# Shaping a Minibinder for a YdeI/OmpD-Associated Protein

The target is a protein, or one domain of a protein, of the bacteriocin-protection, YdeI or OmpD-associated family. Its binding site combines an N-terminal loop, a central helical patch and a loop near the C-terminus.

Target sequence: MVDYSKLKRAINPMPEDVEERLIKENLMELYRKRPPYQQNDYLGWILKAKRPETREKRINQMIEELRSGNKYMGMDYRAK

Starting minibinder, 79 residues: GPLSDDEAAALLAFLKKRVMAGIDKARAKSKSGRVSANTVEDTVNAVLKKQGLEEDKDYFEIIHAIVLKELAAENAAAQ

In silico complex, binder last:
């Protein structure tokens, strides 16, 4: 039998390169203001990239979406 | 007791279908034909509320991720 507790979403650790980039770009505060699900999903998305080029593109997209404040994963977004 | 694997899978499929139907309605009313991240979040929350699951953060994150993956696949197919 499946326990509902087995449906928990993984908590993704922040990789050193992402942390350094957020600090360098002065975006850590804006990152931490995002809903927890967005913070975790960004990290999972970046971590799942197998190629370095894809990883860098995903980091850059997160950076641009944080900077503009009006996108999440390519969709329009407005902070609450 | 806890749900079986088959019952959990059926519940997730049901929730996904309900959310996608709500998103389809929102897209049909949109002038751009697009849906915002805010609308997706609101739609997931509304569907979970109807099922008594609105306080289960794991269900929200699981269903939201499934829905975003489906939307990305639909956008890729439309290109």
């Amino acid at each position: 039998m499946v326990d509902y507790s087995k449906l928990k979403r993984a908590i993704n650790p922040m990789p050193e390169d992402v942390e350094e980039r957020l600090i360098k770009e002065n975006l850590m505060e804006l990152y931490r203001k995002r809903p927890p699900y967005q913070q975790n999903d960004y990290l999972g998305w970046i971590l799942k990239a197998k190629r370095p080029e894809t990883r860098e593109k995903r980091i850059n997209q997160m950076i641009e979406e944080l900077r503009s404040g009006n996108k999440y994963m390519g969709m329009d977004y407005r902070a609450k | 007791g806890p749900l079986s694997d088959d019952e959990a899978a059926a519940l997730l499929a049901f929730l996904k279908k309900r959310v996608m139907a709500g998103i389809d309605k929102a897209r049909a009313k949109s002038k751009s034909g697009r849906v915002s991240a805010n609308t997706v979040e609101d739609t997931v929350n509304a569907v979970l509320k109807k099922q008594g699951l609105e306080e289960d953060k794991d269900y929200f994150e699981i269903i939201h991720a499934i829905v975003l993956k489906e939307l990305a696949a639909e956008n890729a197919a439309a290109q």

The target's N-terminal loop presents Tyr4, Leu7, Lys8 and Arg9, mainly to the beginning of binder helix 3. In the helical patch, target Tyr37 lies among binder Glu41, Phe60, Glu61 and His64. The target's C-terminal loop, from Tyr72 to Lys80, meets the start of binder helix 2 and the later part of helix 3.

All structures and binding effects described here come from computation, and however reasonable they seem, none has been measured. Each mutant is made from, and compared with, the baseline, meaning the best design so far.

## Helix 2 and the target's C-terminal loop

D42Q is expected to reduce affinity greatly. In the baseline, Asp42 of binder helix 2 forms a salt bridge with target Lys80. Glutamine is polar but longer and uncharged, so loss of the charge pair is a plausible cause, although the mutant cannot be placed reliably on the target.

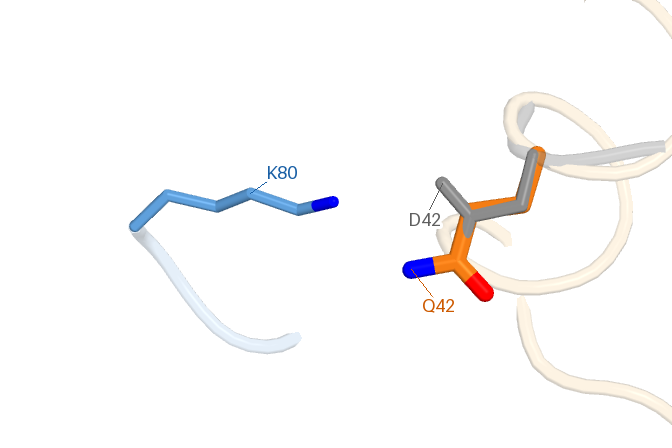
D42Q overlaid on the baseline pose near target Lys80, with the old side chain gray, the new one orange and target residues blue. In every panel, a dashed line is a polar contact in that particular model; only those that persist from model to model count as bonds in the text.

S36R ranks far worse. Binder Ser36, in the loop before helix 2, rests against target Asp76. Arginine might seem a good partner for an aspartate, but no dependable binding arrangement emerges. The loop may lack room for so long a side chain.

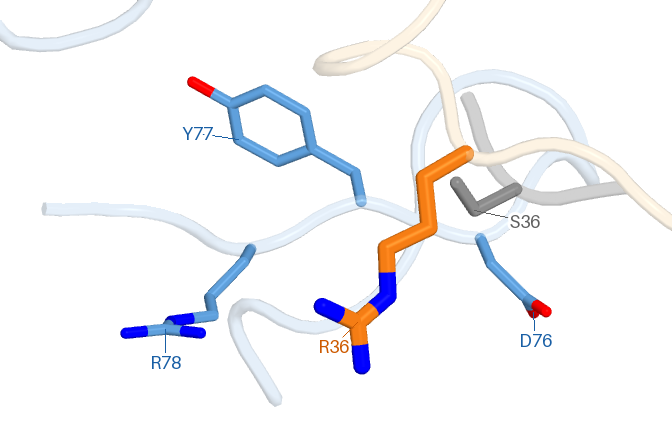
S36R with target Asp76, Tyr77 and Arg78.

N38Y is computed to be strongly unfavorable. Asn38 of binder helix 2 lies against target Tyr77 and hydrogen-bonds to the backbone of target Arg78. The mutant's placement is uncertain, but a tyrosine ring probably cannot reproduce a bond made by a short amide.

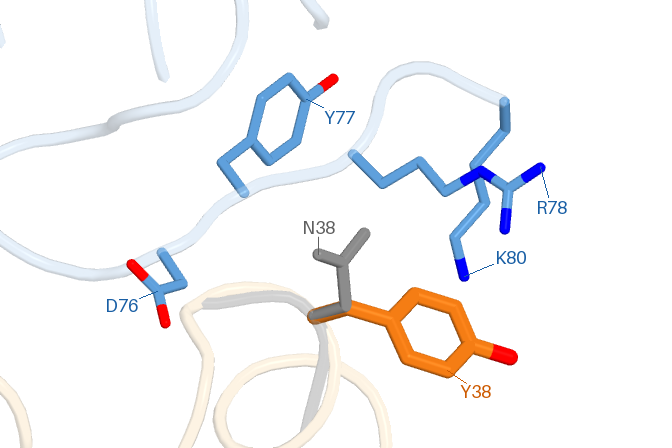
N38Y overlaid on the baseline pose, with target Asp76, Tyr77, Arg78 and Lys80.

## Along the target's N-terminal loop

With D58N, the modelled interaction gets weaker. Asp58 of binder helix 3 lies along target Lys8 and forms a salt bridge with it, whereas asparagine only grazes target Arg9. The two side chains are similar in size, which points to the lost charge. A new salt bridge between binder Arg34 and target Asp76 apparently does not compensate.

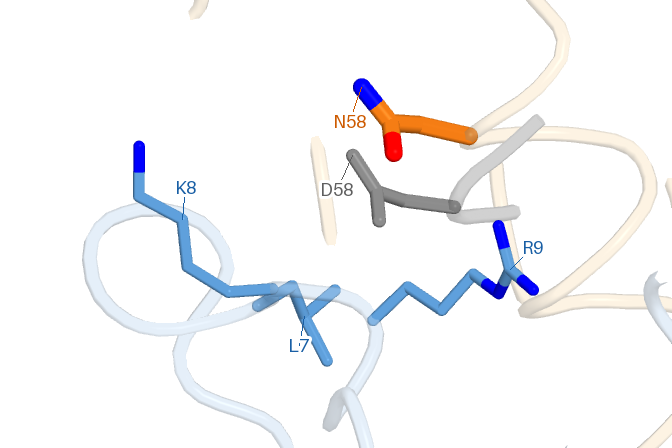
D58N with target Leu7, Lys8 and Arg9.

D5S leaves the ranking about the same and is not kept. Asp5 of binder helix 1 has no persistent contact in the baseline, and serine merely brushes target Asp3, Tyr4 and Ser5. Little seems to be lost or gained at this edge.

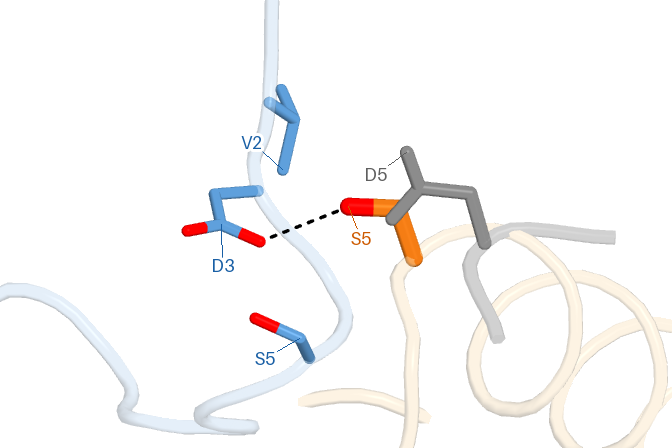
D5S with target Val2, Asp3 and Ser5.

## The first turn of helix 2

A37S is expected to reduce affinity sharply. Binder Ala37 nestles among target Tyr72, Met75 and Tyr77, and its backbone hydrogen-bonds to that of target Asp76. The mutant gives no trustworthy complex. Serine adds only a hydroxyl, but burying that group among largely nonpolar side chains may cost hydrogen bonds to water that nothing replaces.

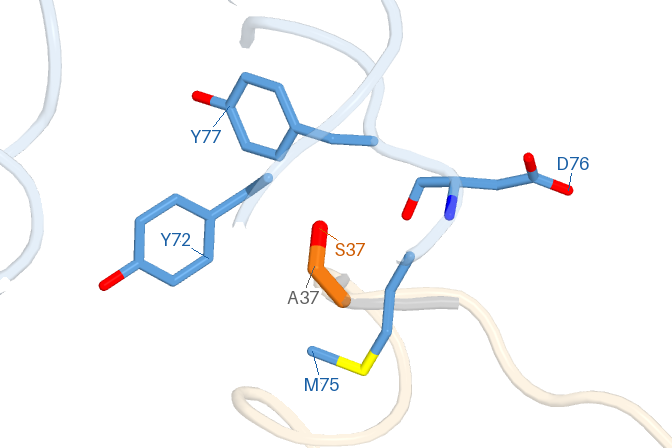
A37S overlaid on the baseline pose, with target Tyr72, Met75, Asp76 and Tyr77.

The double mutant A37W/L68V ranks far worse. Binder Leu68, on helix 3, shares target Tyr72 and Met75 with binder Ala37. Tryptophan could crowd this patch while the shorter valine could withdraw from it. With two changes and no reliable structure, their effects cannot be separated.

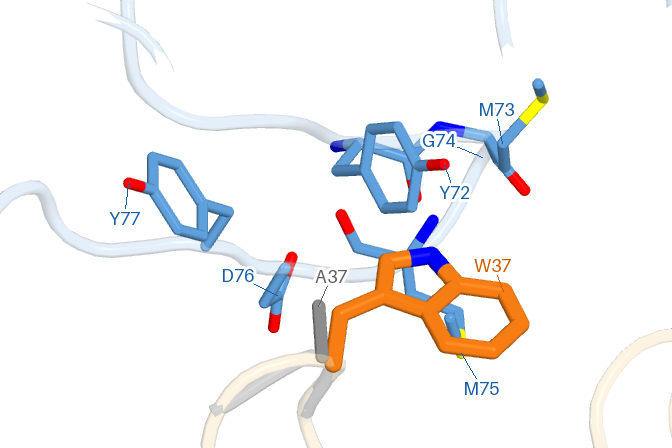
A37W overlaid on the baseline pose, with target residues Tyr72 through Tyr77.

A37M makes the modelled interaction much weaker. Methionine is nonpolar and flexible, yet it too leaves the binder without a well-defined position. Together with the serine result, this suggests that the space beside target Tyr72, Met75 and Tyr77 suits a side chain that is both small and nonpolar.

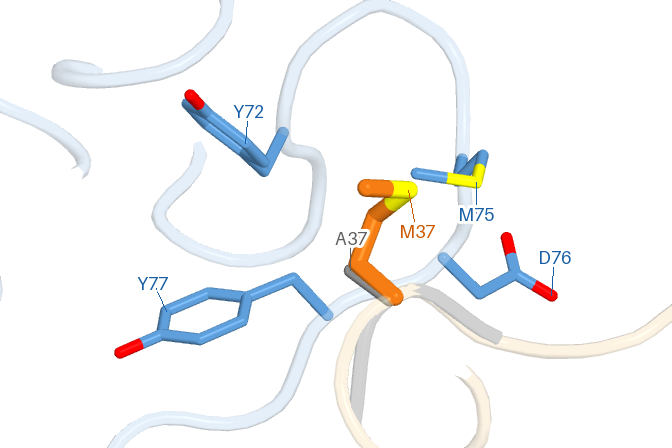
A37M overlaid on the baseline pose, with target Tyr72, Met75, Asp76 and Tyr77.

N38R is computed to be highly unfavorable. Arginine can donate hydrogen bonds, but its donors lie much farther out than the asparagine amide that meets the backbone of target Arg78. As with tyrosine, a poor geometric fit is likely, though the mutant's contacts cannot be established. The starting design remains the baseline.

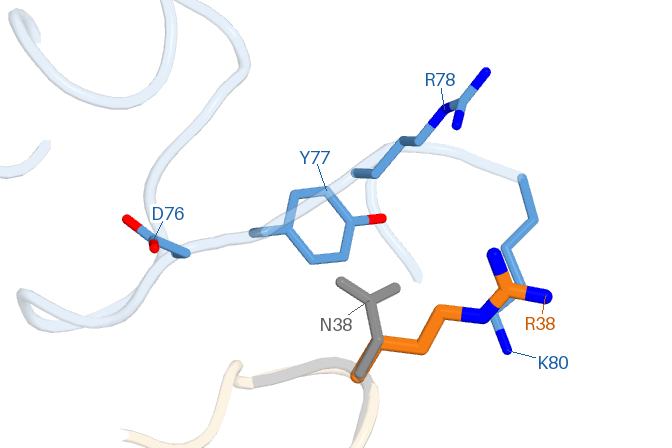
N38R overlaid on the baseline pose, with target Asp76, Tyr77, Arg78 and Lys80.

## Around target Tyr4 and the rim of the site

D56Y is expected to enhance affinity greatly, and it becomes the baseline. Binder Asp56, in the loop before helix 3, has no lasting contact, whereas tyrosine lies against target Tyr4 and Ser5. The backbone of binder Gly1 also gains hydrogen bonds to the backbones of target Met1 and Asp3. The ring offers a broad surface that aspartate lacks, and may help settle the target's N-terminal loop against the binder.

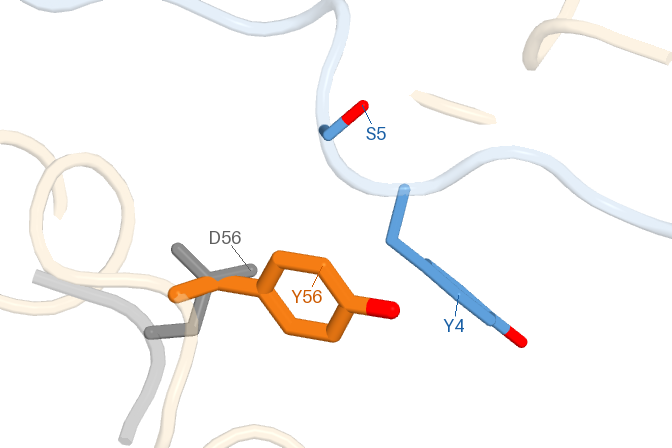
D56Y with target Tyr4 and Ser5.

G1Y/Y59W ranks far worse than this new baseline. At the binder's N-terminus, Tyr1 keeps glycine's backbone bonds and adds contact with target Val2. On binder helix 3, Trp59 touches target Tyr4 and Leu7 and bonds to the Tyr4 backbone, just as tyrosine does. Elsewhere, a salt bridge between binder Glu41 and target Lys80 disappears. The local contacts do not explain so large a drop, and neither change can be blamed alone.

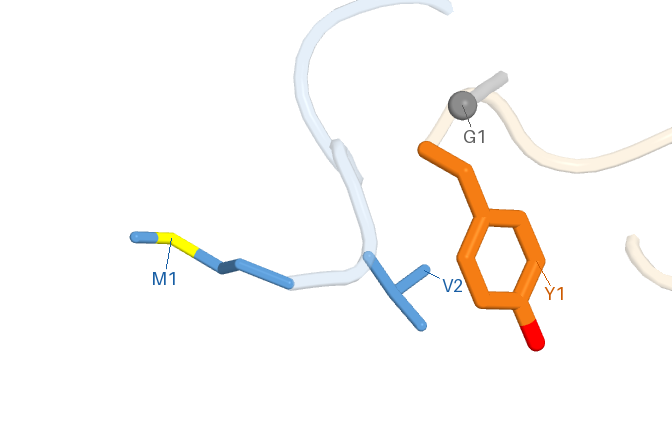
G1Y with target Met1 and Val2.

A72K is computed to be roughly neutral and is not carried forward. Ala72, late in binder helix 3, makes no consistent contact, and lysine only just reaches target Trp45. So marginal a contact probably contributes little.

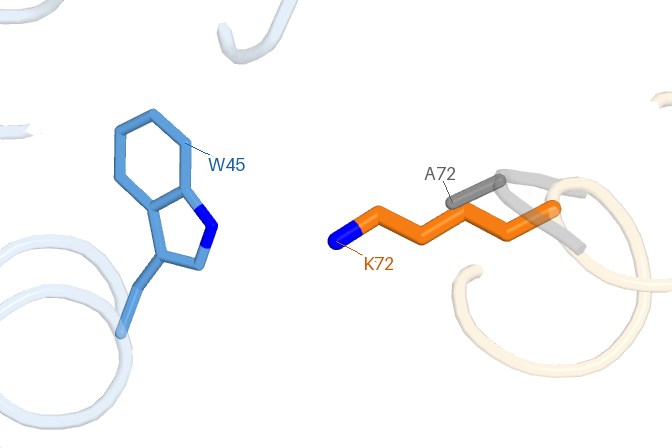
A72K with target Trp45.

With Y56D/Y59I, the modelled interaction gets much weaker. Both binder positions still touch target Tyr4, but position 56 loses target Ser5, and position 59 loses target Leu7 and the bond to the Tyr4 backbone. Binder Gly1 no longer bonds to target Met1, and binder Glu41 and Asp42 lose their salt bridges to target Lys80, although binder Ala65 gains contact with target Arg9. Undoing D56Y plausibly accounts for much of the decline, but the share due to Y59I is unknown.

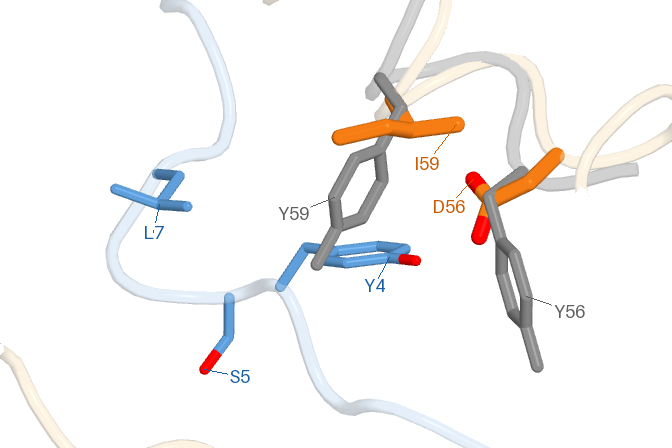
Y56D/Y59I with target Tyr4, Ser5 and Leu7.

P2E/L53M, a pair of changes in binder loops, is expected to reduce affinity substantially. Binder Pro2 rests against target Lys6, while glutamate only skims target Asp3 and Lys6 and forms no salt bridge. Binder Met53 keeps leucine's contact with target Tyr4, but the bond between binder Gly1 and target Met1 is lost. Proline's rigidity may help align the two N-termini, though an effect of methionine cannot be excluded.

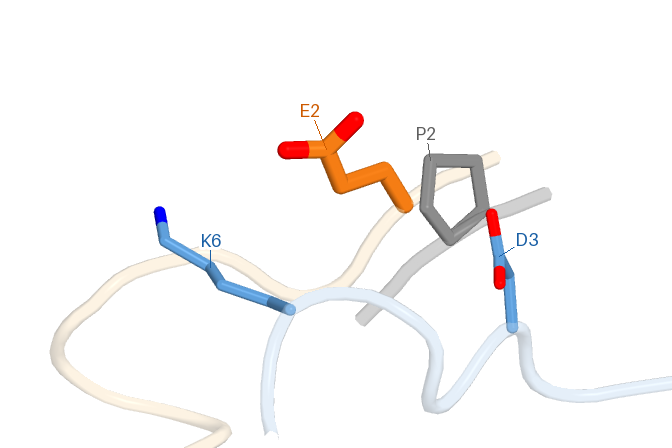
P2E with target Asp3 and Lys6.

## Helix 3 and the patch around target Met75

Y59I/L68F ranks better, and both changes enter the baseline. Binder Ile59 gives up the bond to the backbone of target Tyr4 but stays against that residue and target Leu7. Binder Leu68 touches only target Met75 in the preceding baseline, whereas Phe68 spans target Tyr72, Met73 and Met75. Binder Ala37 meanwhile loses contact with that last methionine. Aromatic rings pair well with methionine and tyrosine, so the wider coverage is an attractive explanation, but neither change is tested alone.

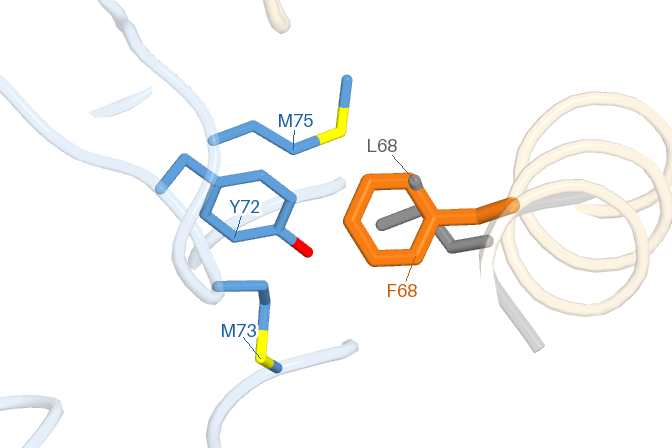
L68F with target Tyr72, Met73 and Met75.

A72K, made on this baseline, again leaves predicted affinity essentially unchanged and is not retained. Where alanine has no stable contact, lysine now hydrogen-bonds to the backbone of target Met73. Such a bond may barely repay the cost of restraining a flexible side chain and displacing water.

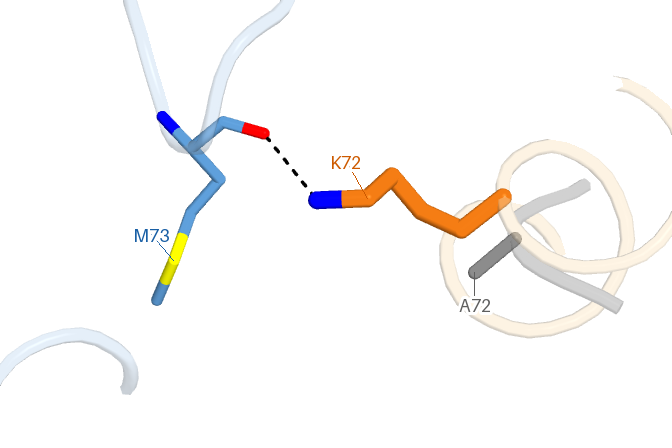
A72K with target Met73.

L71V is computed to be favorable and joins the baseline. Leu71 of binder helix 3 makes no regular contact, but the smaller valine sits against target Met75. Binder Ala37 regains its contact with the same methionine, and binder Glu61 gains a hydrogen bond to target Asn40. These gains across the site suggest that the shorter side chain lets the binder seat more closely.

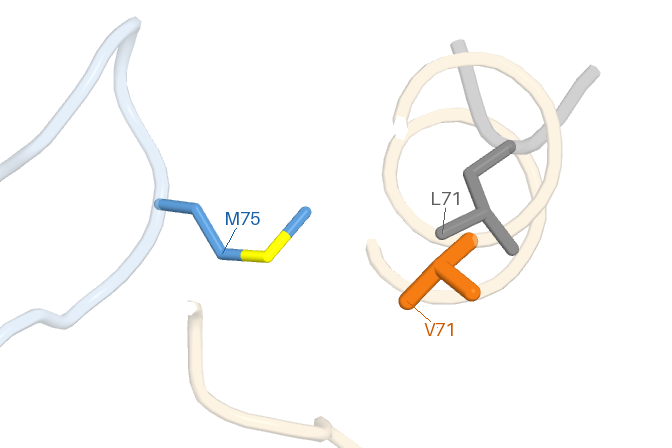
L71V with target Met75.

## The complete interface

The best design overall is D56Y/Y59I/L68F/L71V. It ranks far better than the start, and its interface is predicted with confidence.

Final sequence: GPLSDDEAAALLAFLKKRVMAGIDKARAKSKSGRVSANTVEDTVNAVLKKQGLEEYKDIFEIIHAIVFKEVAAENAAAQ

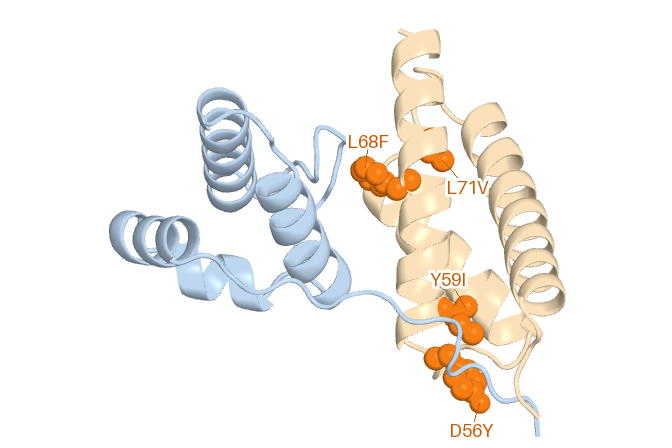
The final complex, with the target pale blue, the binder pale orange and the side chains that differ from the start as orange spheres.

## What the target asks of a binder

Along the target's N-terminal loop, the predictions favor nonpolar cover and backbone pairing. Binder Leu3, Leu11, Leu53, Tyr56 and Ile59 surround target Tyr4, with tyrosine at position 56 giving the largest computed gain. Binder Gly1 and Leu3 bond to the target backbone. At binder position 58, aspartate is preferred to asparagine beside target Lys8 and Arg9, although the final model shows a hydrogen bond to the Arg9 backbone in place of the original salt bridge.

At the center, binder Glu41, Phe60, Glu61 and His64 enclose target Tyr37 with a mix of ring contacts and hydrogen bonding. These positions are never varied, so their preferences remain untested.

At the target's C-terminal loop, the predictions favor compact residues around the start of binder helix 2: a small Ser36, a small nonpolar Ala37 and a short, hydrogen-bonding Asn38. They also prefer aspartate to glutamine at binder position 42, even though its salt bridge is absent from the final model. On helix 3 they favor an aromatic Phe68, tested together with Ile59, and a short, nonpolar Val71 beside target Met75.

The changes to avoid, on this computed evidence, are bulky side chains at binder positions 36 to 38, a hydroxyl at 37, loss of the negative charge at 42 or 58, and the pairs G1Y/Y59W and P2E/L53M. Peripheral polar contacts, such as those of binder Ser5 or Lys72, bring no clear predicted benefit.